Interviewer: What is the target?

Designer: It is a HeH/LEM domain-containing protein from an unclassified Pseudomonas. The site combines a helix bearing aromatic side chains with neighbouring strands and loops.

Interviewer: The target sequence is: MPEVTNNGRVTPIGLPNGTVIGPGETVSCPEWASFQDRKPLAFYVDQGILSVGEDETAPEELDKQDLLEQLKALGINANGNSKVATLQAKLVEAQATAKEREEVIAQLNEKGVAFEPTESTDELKAKLPAAE

The starting design, a helical minibinder of 81 residues, is: PSLMDKVNMVNNAKTIEEFLSAMRFVPEDVARMLGGRPSYAFDRMLRIHVKFQTLSDDEGDRLMPIYAREFIRNLIRVFNQ

In silico complex, binder last:
């Protein structure tokens, strides 16, 4: 549920749904997505006059250090000078690859097939017998 | 900043963003000048800003000169009190 804060000290801010956010106040705004692109609201968010907190658990604004640590744990050495969006895209791809590997490993364990932790996902897939 | 500086800031706005910048700064200066004194004209300045923000972008672009004029009228009234 989006929560919208008016960071100003004097000036109330009006929302298209009729809500008025007094100075320093925070309101819950379920309709925020429907009018967030209105010029006044987008402008004040850009200027820092409005702040929007969201229930979305997306890792936007993750610390670069956190992103780099997660990538390294997946075996990817990313450039610390990369933009946050670039690092996040790499992390999403790496997580998908890791999930695929976990699924293959789970299948190997069900069938009692031995494997080495250094083997690639493709090598692990080659160890899977035909579905029998 | 003088009355004329504030009037010029509002009057010279050509975009919604420029107008909103003036709506952000001018009321803060006027509130400081009033020092807590009540002012009907000042309250109207704040309401004009709030109402402008409820407009669609097309309405805002079209009606901005009208809202700016009404804002300036009340701004001048505060200085004439």
């Amino acid at each position: 549920m989006p929560e919208v804060t008016n960071n100003g000290r004097v000036t109330p801010i009006g929302l298209p749904n009729g809500t008025v956010i007094g100075p320093g106040e925070t309101v819950s705004c379920p309709e925020w997505a429907s009018f967030q692109d209105r010029k006044p609201l987008a402008f004040y968010v850009d200027q820092g006059i409005l702040s929007v907190g969201e229930d979305e658990t997306a890792p936007e604004e993750l610390d670069k250090q956190d992103l780099l640590e997660q990538l390294k744990a997946l075996g990817i050495n990313a450039n610390g000078n990369s933009k946050v969006a670039t690092l996040q895209a790499k992390l999403v791809e790496a997580q998908a690859t890791a999930k695929e590997r976990e699924e293959v490993i789970a299948q190997l364990n069900e069938k009692g097939v031995a494997f080495e932790p250094t083997e690639s996902t493709d090598e692990l897939k080659a160890k899977l017998p035909a579905a029998e | 900043p003088s009355l004329m500086d504030k009037v010029n800031m509002v009057n010279n706005a050509k975009t919604i963003e420029e107008f909103l910048s003036a709506m952000r700064f001018v009321p803060e200066d006027v509130a400081r000048m009033l020092g807590g004194r009540p002012s009907y004209a000042f309250d109207r300045m704040l309401r004009i800003h709030v109402k402008f923000q409820t407009l669609s972008d097309d309405e805002g672009d079209r009606l901005m000169p009208i809202y700016a004029r009404e804002f300036i009228r009340n701004l001048i009234r505060v200085f004439n009190q």

How do they meet?

Designer: Binder helix 2 lies against target P40, F43 and Y44 and reaches V10. Helix 3 follows target T11 to G14, and helix 4 meets target R38 and K39. All structures and changes in binding here are computed, with no measurement to confirm them. Each trial edits the best design so far, the baseline, and is compared with it.

Interviewer: What does M23F do in helix 2?

Designer: It ranks worse. The methionine grazes target T11 and Y44, whereas phenylalanine finds no lasting contact. Binder Q53 gains contact with target Y44, but binder L20 loses its backbone hydrogen bond there. The rigid ring may shift how the helix sits.

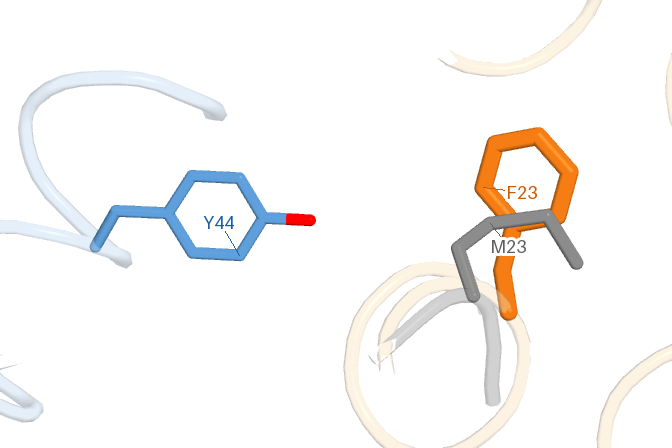
M23F near target Y44, with the old side chain in gray, the new one in orange and target residues in blue. Dashes in these pictures mark polar contacts in a single prediction; some don't hold up in repeat predictions, and the text doesn't count them.

Interviewer: And L20M, in the same helix?

Designer: The modelled interface improves, making this the baseline. Methionine keeps leucine's contacts with target P40, F43 and Y44, including the backbone hydrogen bond. Binder E17, S21 and H49 gain contacts with target K39, F43 and I13, respectively. A more flexible hydrophobic chain may let its surroundings settle closer.

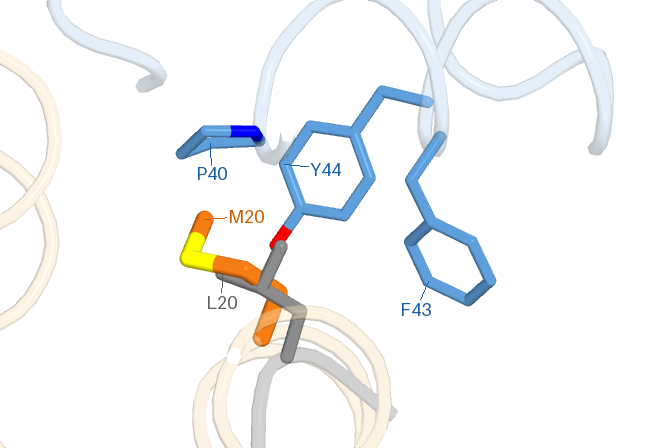
L20M beside target P40, F43 and Y44.

Interviewer: What about E17D and A31G in helix 2, with D57E in helix 4?

Designer: That comes out far behind in the prediction. In the baseline, E17 meets target K39 and F43, A31 rests on target V10, and D57 lies along target R38 and K39, hydrogen bonding to the latter's backbone. The variant cannot be placed reliably, so its contacts are unknown. Altered acidic reach or a helix loosened by glycine could be responsible, but no edit is isolated.

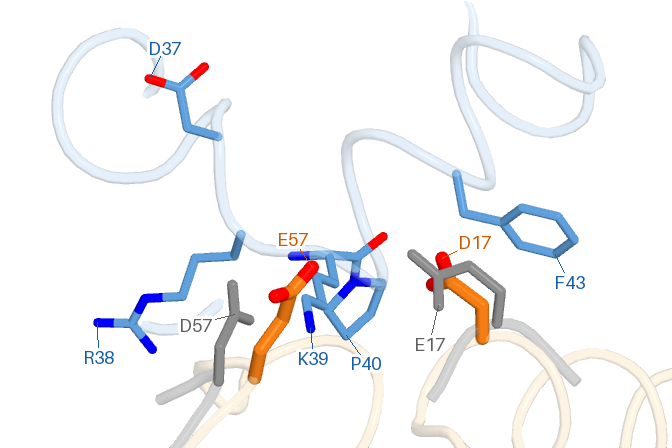
D57E and E17D, with the variant laid onto the earlier design's pose, near target D37, R38, K39, P40 and F43.

Interviewer: How does the trial with R24L in helix 2, V50L in helix 3 and S56A in the following loop fare?

Designer: It ranks about level, so the baseline stays. L24 retains arginine's contact with target I49 and adds T11. L50 adds target I13 to valine's P12 and V20, while position 56 still only brushes target R38. Binder L46 loses target T11, and the added contacts bring no net predicted benefit.

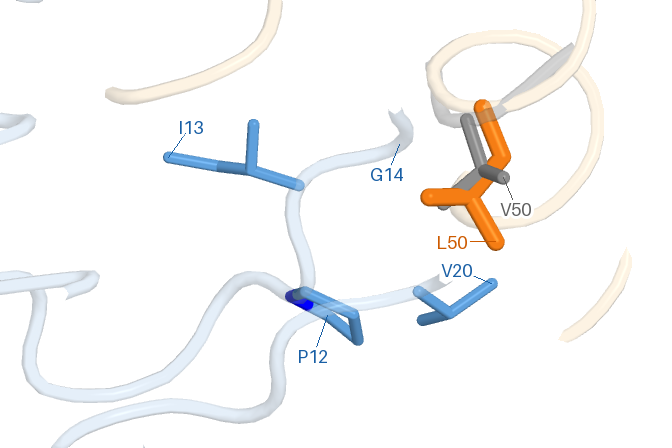
V50L among target P12, I13, G14 and V20.

Interviewer: What happens with P27L in helix 2, plus L46I and V50N in helix 3?

Designer: The combination underperforms in silico. Position 27 goes from skimming target V10 and T11 to skimming T11 alone, and I46 keeps target P12 but loses T11. N50 trades target P12 and V20 for I13 and G14, hydrogen bonding to the G14 backbone. Binder E28 loses target V10, binder Q53 stops resting on target G14, and binder H49 loses its bond to the target P12 backbone. A polar group may suit this nonpolar patch poorly, though the edits cannot be separated.

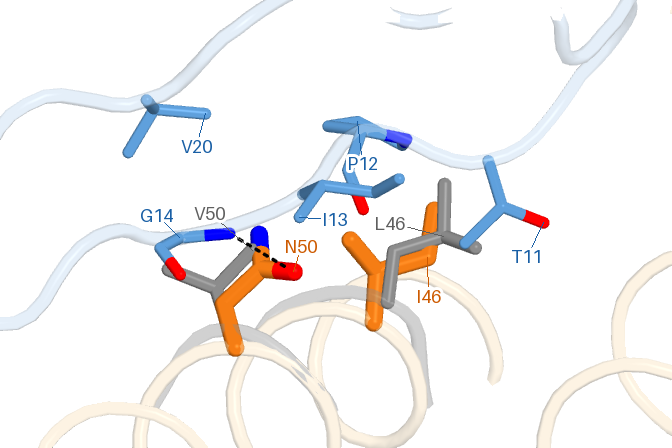
V50N and L46I with target T11, P12, I13, G14 and V20.

Interviewer: And R32K, further along helix 2?

Designer: The prediction is essentially unchanged, and the edit is dropped. Neither side chain stays in touch with the target, and both are positively charged.

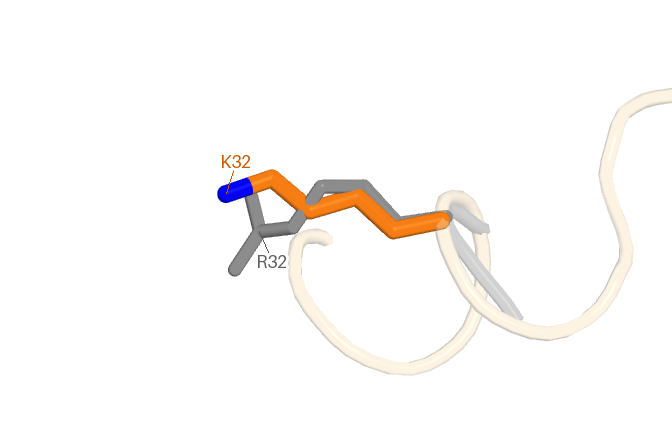
R32K, with no target residue close enough to draw.

Interviewer: What does P27D do alone?

Designer: It roughly ties with the baseline and is not kept. Proline only grazes target V10 and T11, while aspartate hydrogen bonds to T11. Losses elsewhere may offset that: binder M20's backbone bond to target Y44, binder L46's contact with target T11, and binder H49's bond to the target P12 backbone.

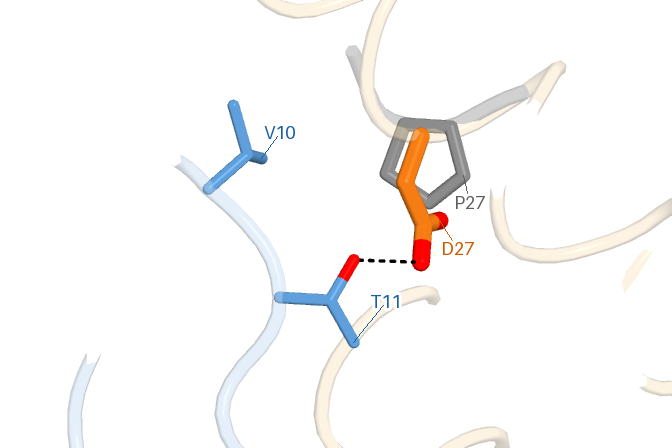
P27D beside target V10 and T11.

Interviewer: Suppose M20L, P27D and S56E come together?

Designer: They come out ahead in the prediction, and all enter the baseline. The restored leucine covers target P40, F43 and Y44 without the backbone bond, D27 hydrogen bonds to target T11, and E56, like serine, only brushes target R38. Binder Q53 now touches and hydrogen bonds to target Y44, and binder T54 meets target G14. Binder S21 loses target F43, and binder L46 and H49 show the same losses as with P27D alone.

Extra negative charge near target R38 might help. However, S56E is never tested alone, so the credit belongs to the combination.

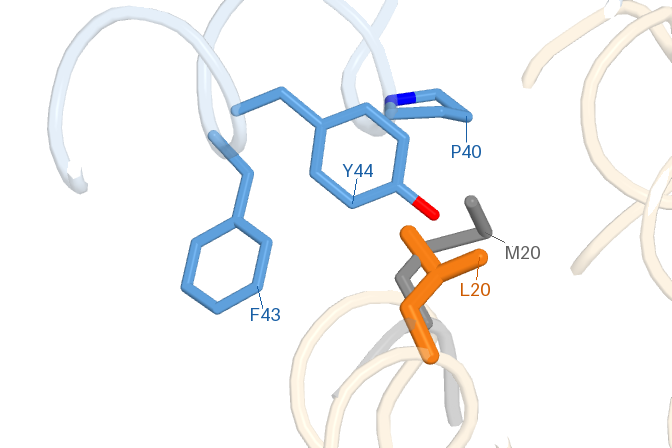
M20L against target P40, F43 and Y44.

Interviewer: What about L20I on that baseline?

Designer: It ranks much the same, and leucine stays. Isoleucine covers the same target P40, F43 and Y44, although binder D61 loses its salt bridge to target K39. This aromatic patch seems to accept several hydrophobic shapes.

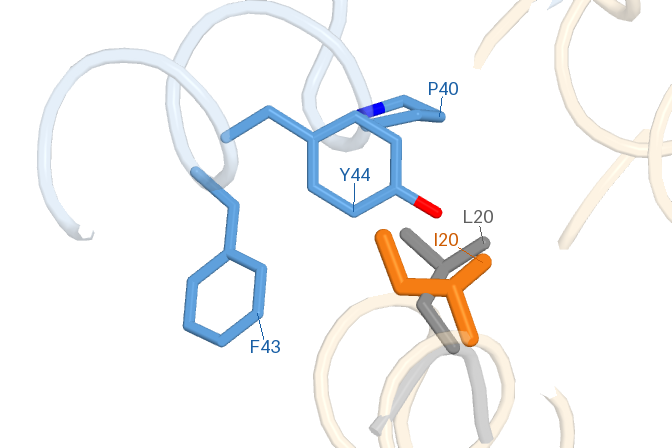
L20I with target P40, F43 and Y44.

Interviewer: And I16E, early in helix 2?

Designer: The modelled interface deteriorates sharply. Isoleucine nestles against target K39 and P40, while glutamate hardly reaches either. An acid beside lysine can look attractive, but lysine's stem and proline's ring are hydrocarbon surfaces, which probably favor a nonpolar partner here.

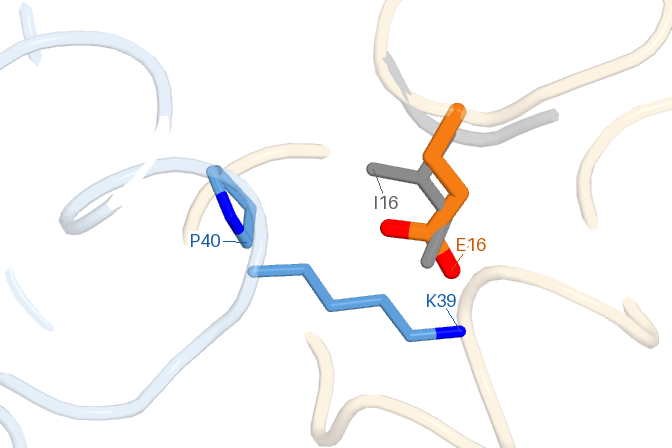
I16E near target K39 and P40.

Interviewer: How does H49F, in helix 3, turn out?

Designer: It is expected to hurt badly. Either ring contacts target T11, and binder L46 regains contact there. But binder D27 loses its hydrogen bond to that threonine, and binder L20 leaves target F43. Histidine's smaller, polar ring may suit this hydrogen-bonding neighbourhood in a way phenylalanine cannot.

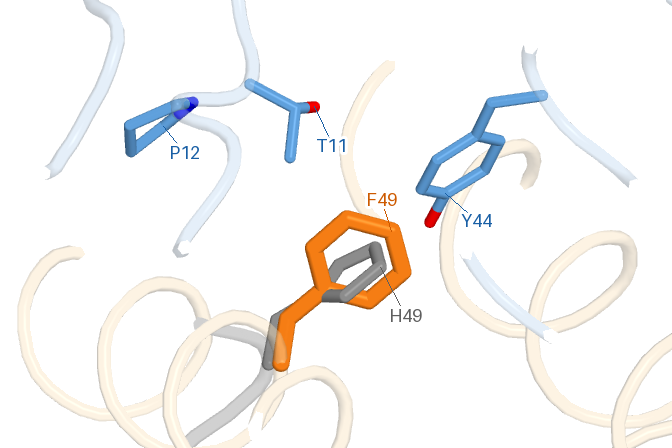
H49F among target T11, P12 and Y44.

Interviewer: What does D61E do in helix 4?

Designer: It outperforms the baseline in silico and is carried forward. Both acids form a salt bridge with target K39, and binder Q53 gains a hydrogen bond to the target P12 backbone. Glutamate's extra methylene may preserve the charge pair while giving helix 3 room to settle.

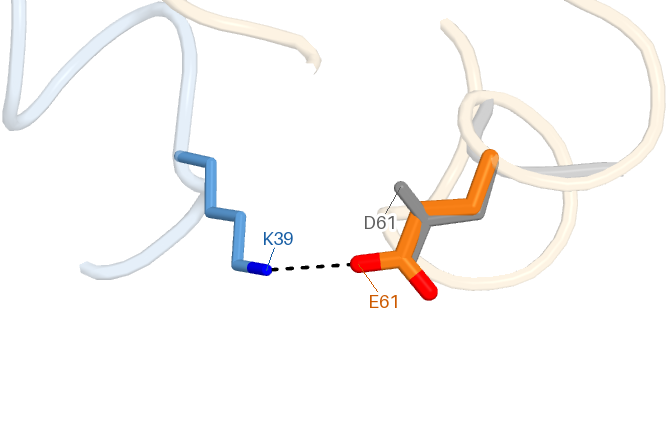
D61E beside target K39.

Interviewer: And V50M, back in helix 3?

Designer: That ranks worse. Valine touches only target P12 in this baseline, and methionine extends to G14 and V20. Binder H49 gains a hydrogen bond to target Y44, but binder Q53 loses its new bond to target P12. The longer chain may buy coverage at the expense of fit.

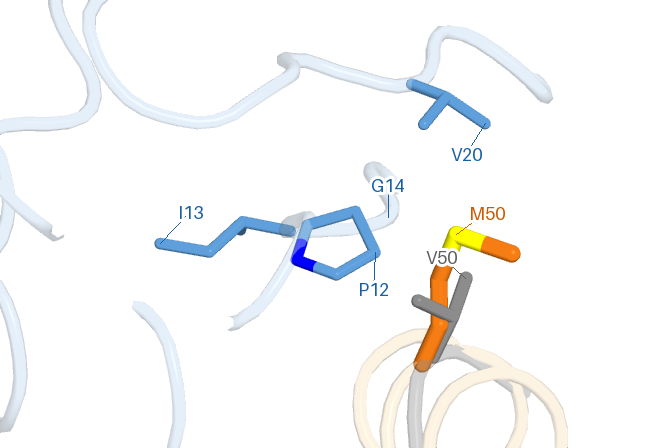
V50M with target P12, I13, G14 and V20.

Interviewer: What about F42Y, earlier in that helix?

Designer: It makes no real difference in silico, so phenylalanine stays. Both rings merely skim target V10, and the added hydroxyl finds no target partner.

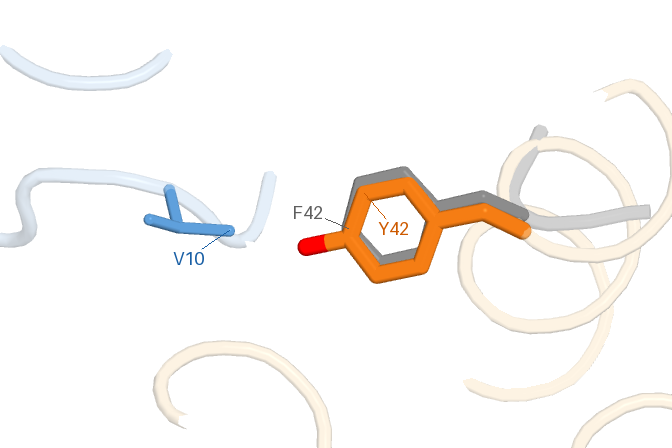
F42Y near target V10.

Interviewer: How does L46P fare, a turn further on?

Designer: It falls far behind in the prediction. Proline retains leucine's contact with target P12, and binder V50 even gains target G14 and V20, so the contacts don't explain the drop. Proline lacks the backbone hydrogen that a helix normally uses, and it probably destabilizes helix 3.

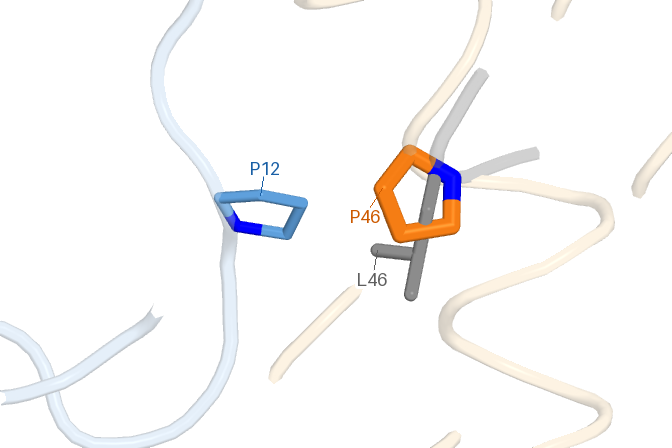
L46P beside target P12.

Interviewer: And L46F at the same position?

Designer: The modelled interface deteriorates. The ring keeps target P12 and adds V10, while binder R24 reaches target Y44 and binder V50 reaches target V20. As with V50M, binder H49 bonds to target Y44 and binder Q53 loses its bond to target P12. Extra bulk may nudge the helix out of position.

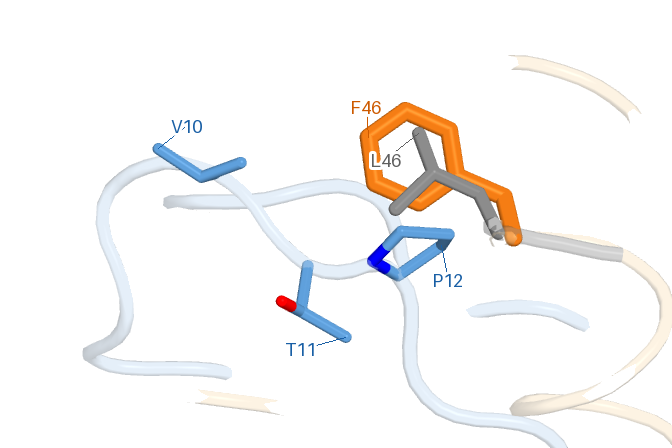
L46F with target V10, T11 and P12.

Interviewer: What does M9A do in helix 1?

Designer: The ranking hardly moves, and methionine is retained. Neither residue makes a persistent target contact, which fits a position outside the interface.

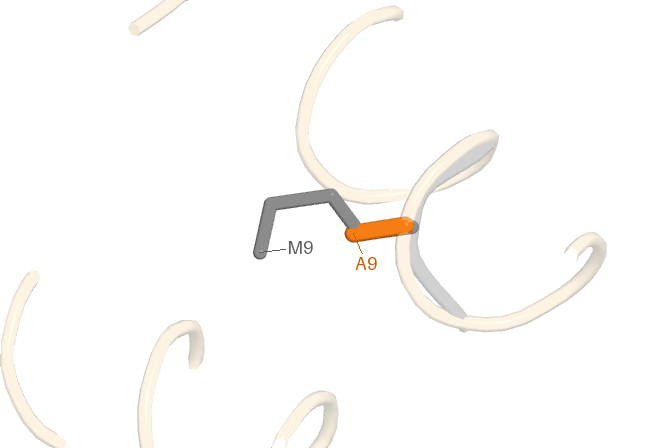
M9A, with no target residue near enough to show.

Interviewer: And L55D, in the loop between helices 3 and 4?

Designer: It is expected to hurt. Leucine only grazes target R38, whereas aspartate makes a backbone hydrogen bond with it. Binder F42 and Q53 gain contacts with target V10 and P40, respectively, and binder H49 bonds to target Y44. Yet Q53 again loses its bond to the target P12 backbone. That recurring exchange may signal a poorer fit, though it is not proven to be the cause.

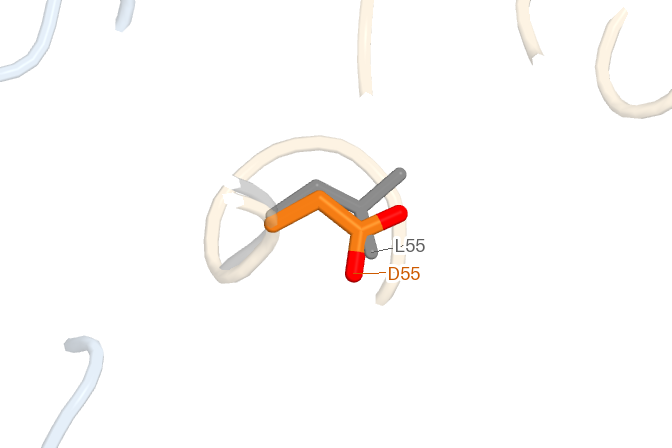
L55D, with no target residue close enough to appear.

Interviewer: Which design is best overall?

Designer: The baseline established by D61E, which ranks far better than the start and has a confidently predicted interface. It carries P27D, S56E and D61E, with position 20 back at leucine.

Its sequence is: PSLMDKVNMVNNAKTIEEFLSAMRFVDEDVARMLGGRPSYAFDRMLRIHVKFQTLEDDEGERLMPIYAREFIRNLIRVFNQ

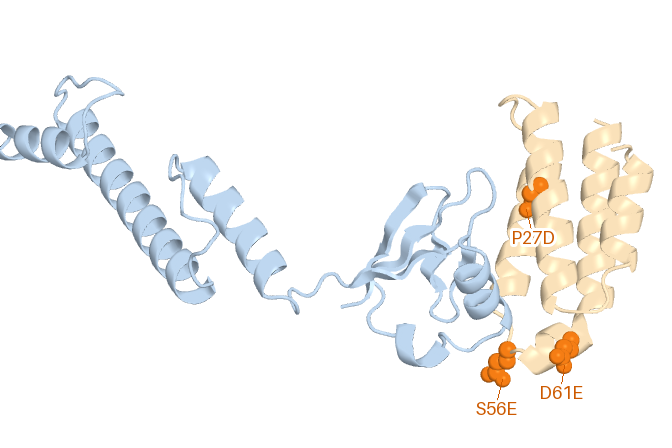
The whole final complex, with the target pale blue, the binder pale orange and side chains that differ from the start as orange spheres.

Interviewer: So what does this target want from a binder?

Designer: The predictions favor hydrophobic side chains on helix 2: isoleucine at 16 against target K39 and P40, and leucine, isoleucine or methionine at 20 against target P40, F43 and Y44. Further along, binder R24 meets target I49, and binder E28 and A31 cover target V10.

On helix 3, they favor modest aliphatic residues, L46 and V50, over target P12, with histidine at 49 beside target T11. Glutamine at 53 supplies hydrogen bonds to target Y44 and the backbones of P12 and G14. Around target R38 and K39, they favor acids, with aspartate retained at 57 and glutamate preferred at 61. Binder D27, bonded to target T11, and binder E56 are supported only as part of a combination.

They argue most strongly against glutamate at binder position 16, phenylalanine at 49, proline at 46, and E17D, A31G and D57E together. Phenylalanine at 23 or 46, methionine at 50 and aspartate at 55 also rank worse. Several of those add contacts, so the predictions appear to favor a precise fit over simply touching more of the target.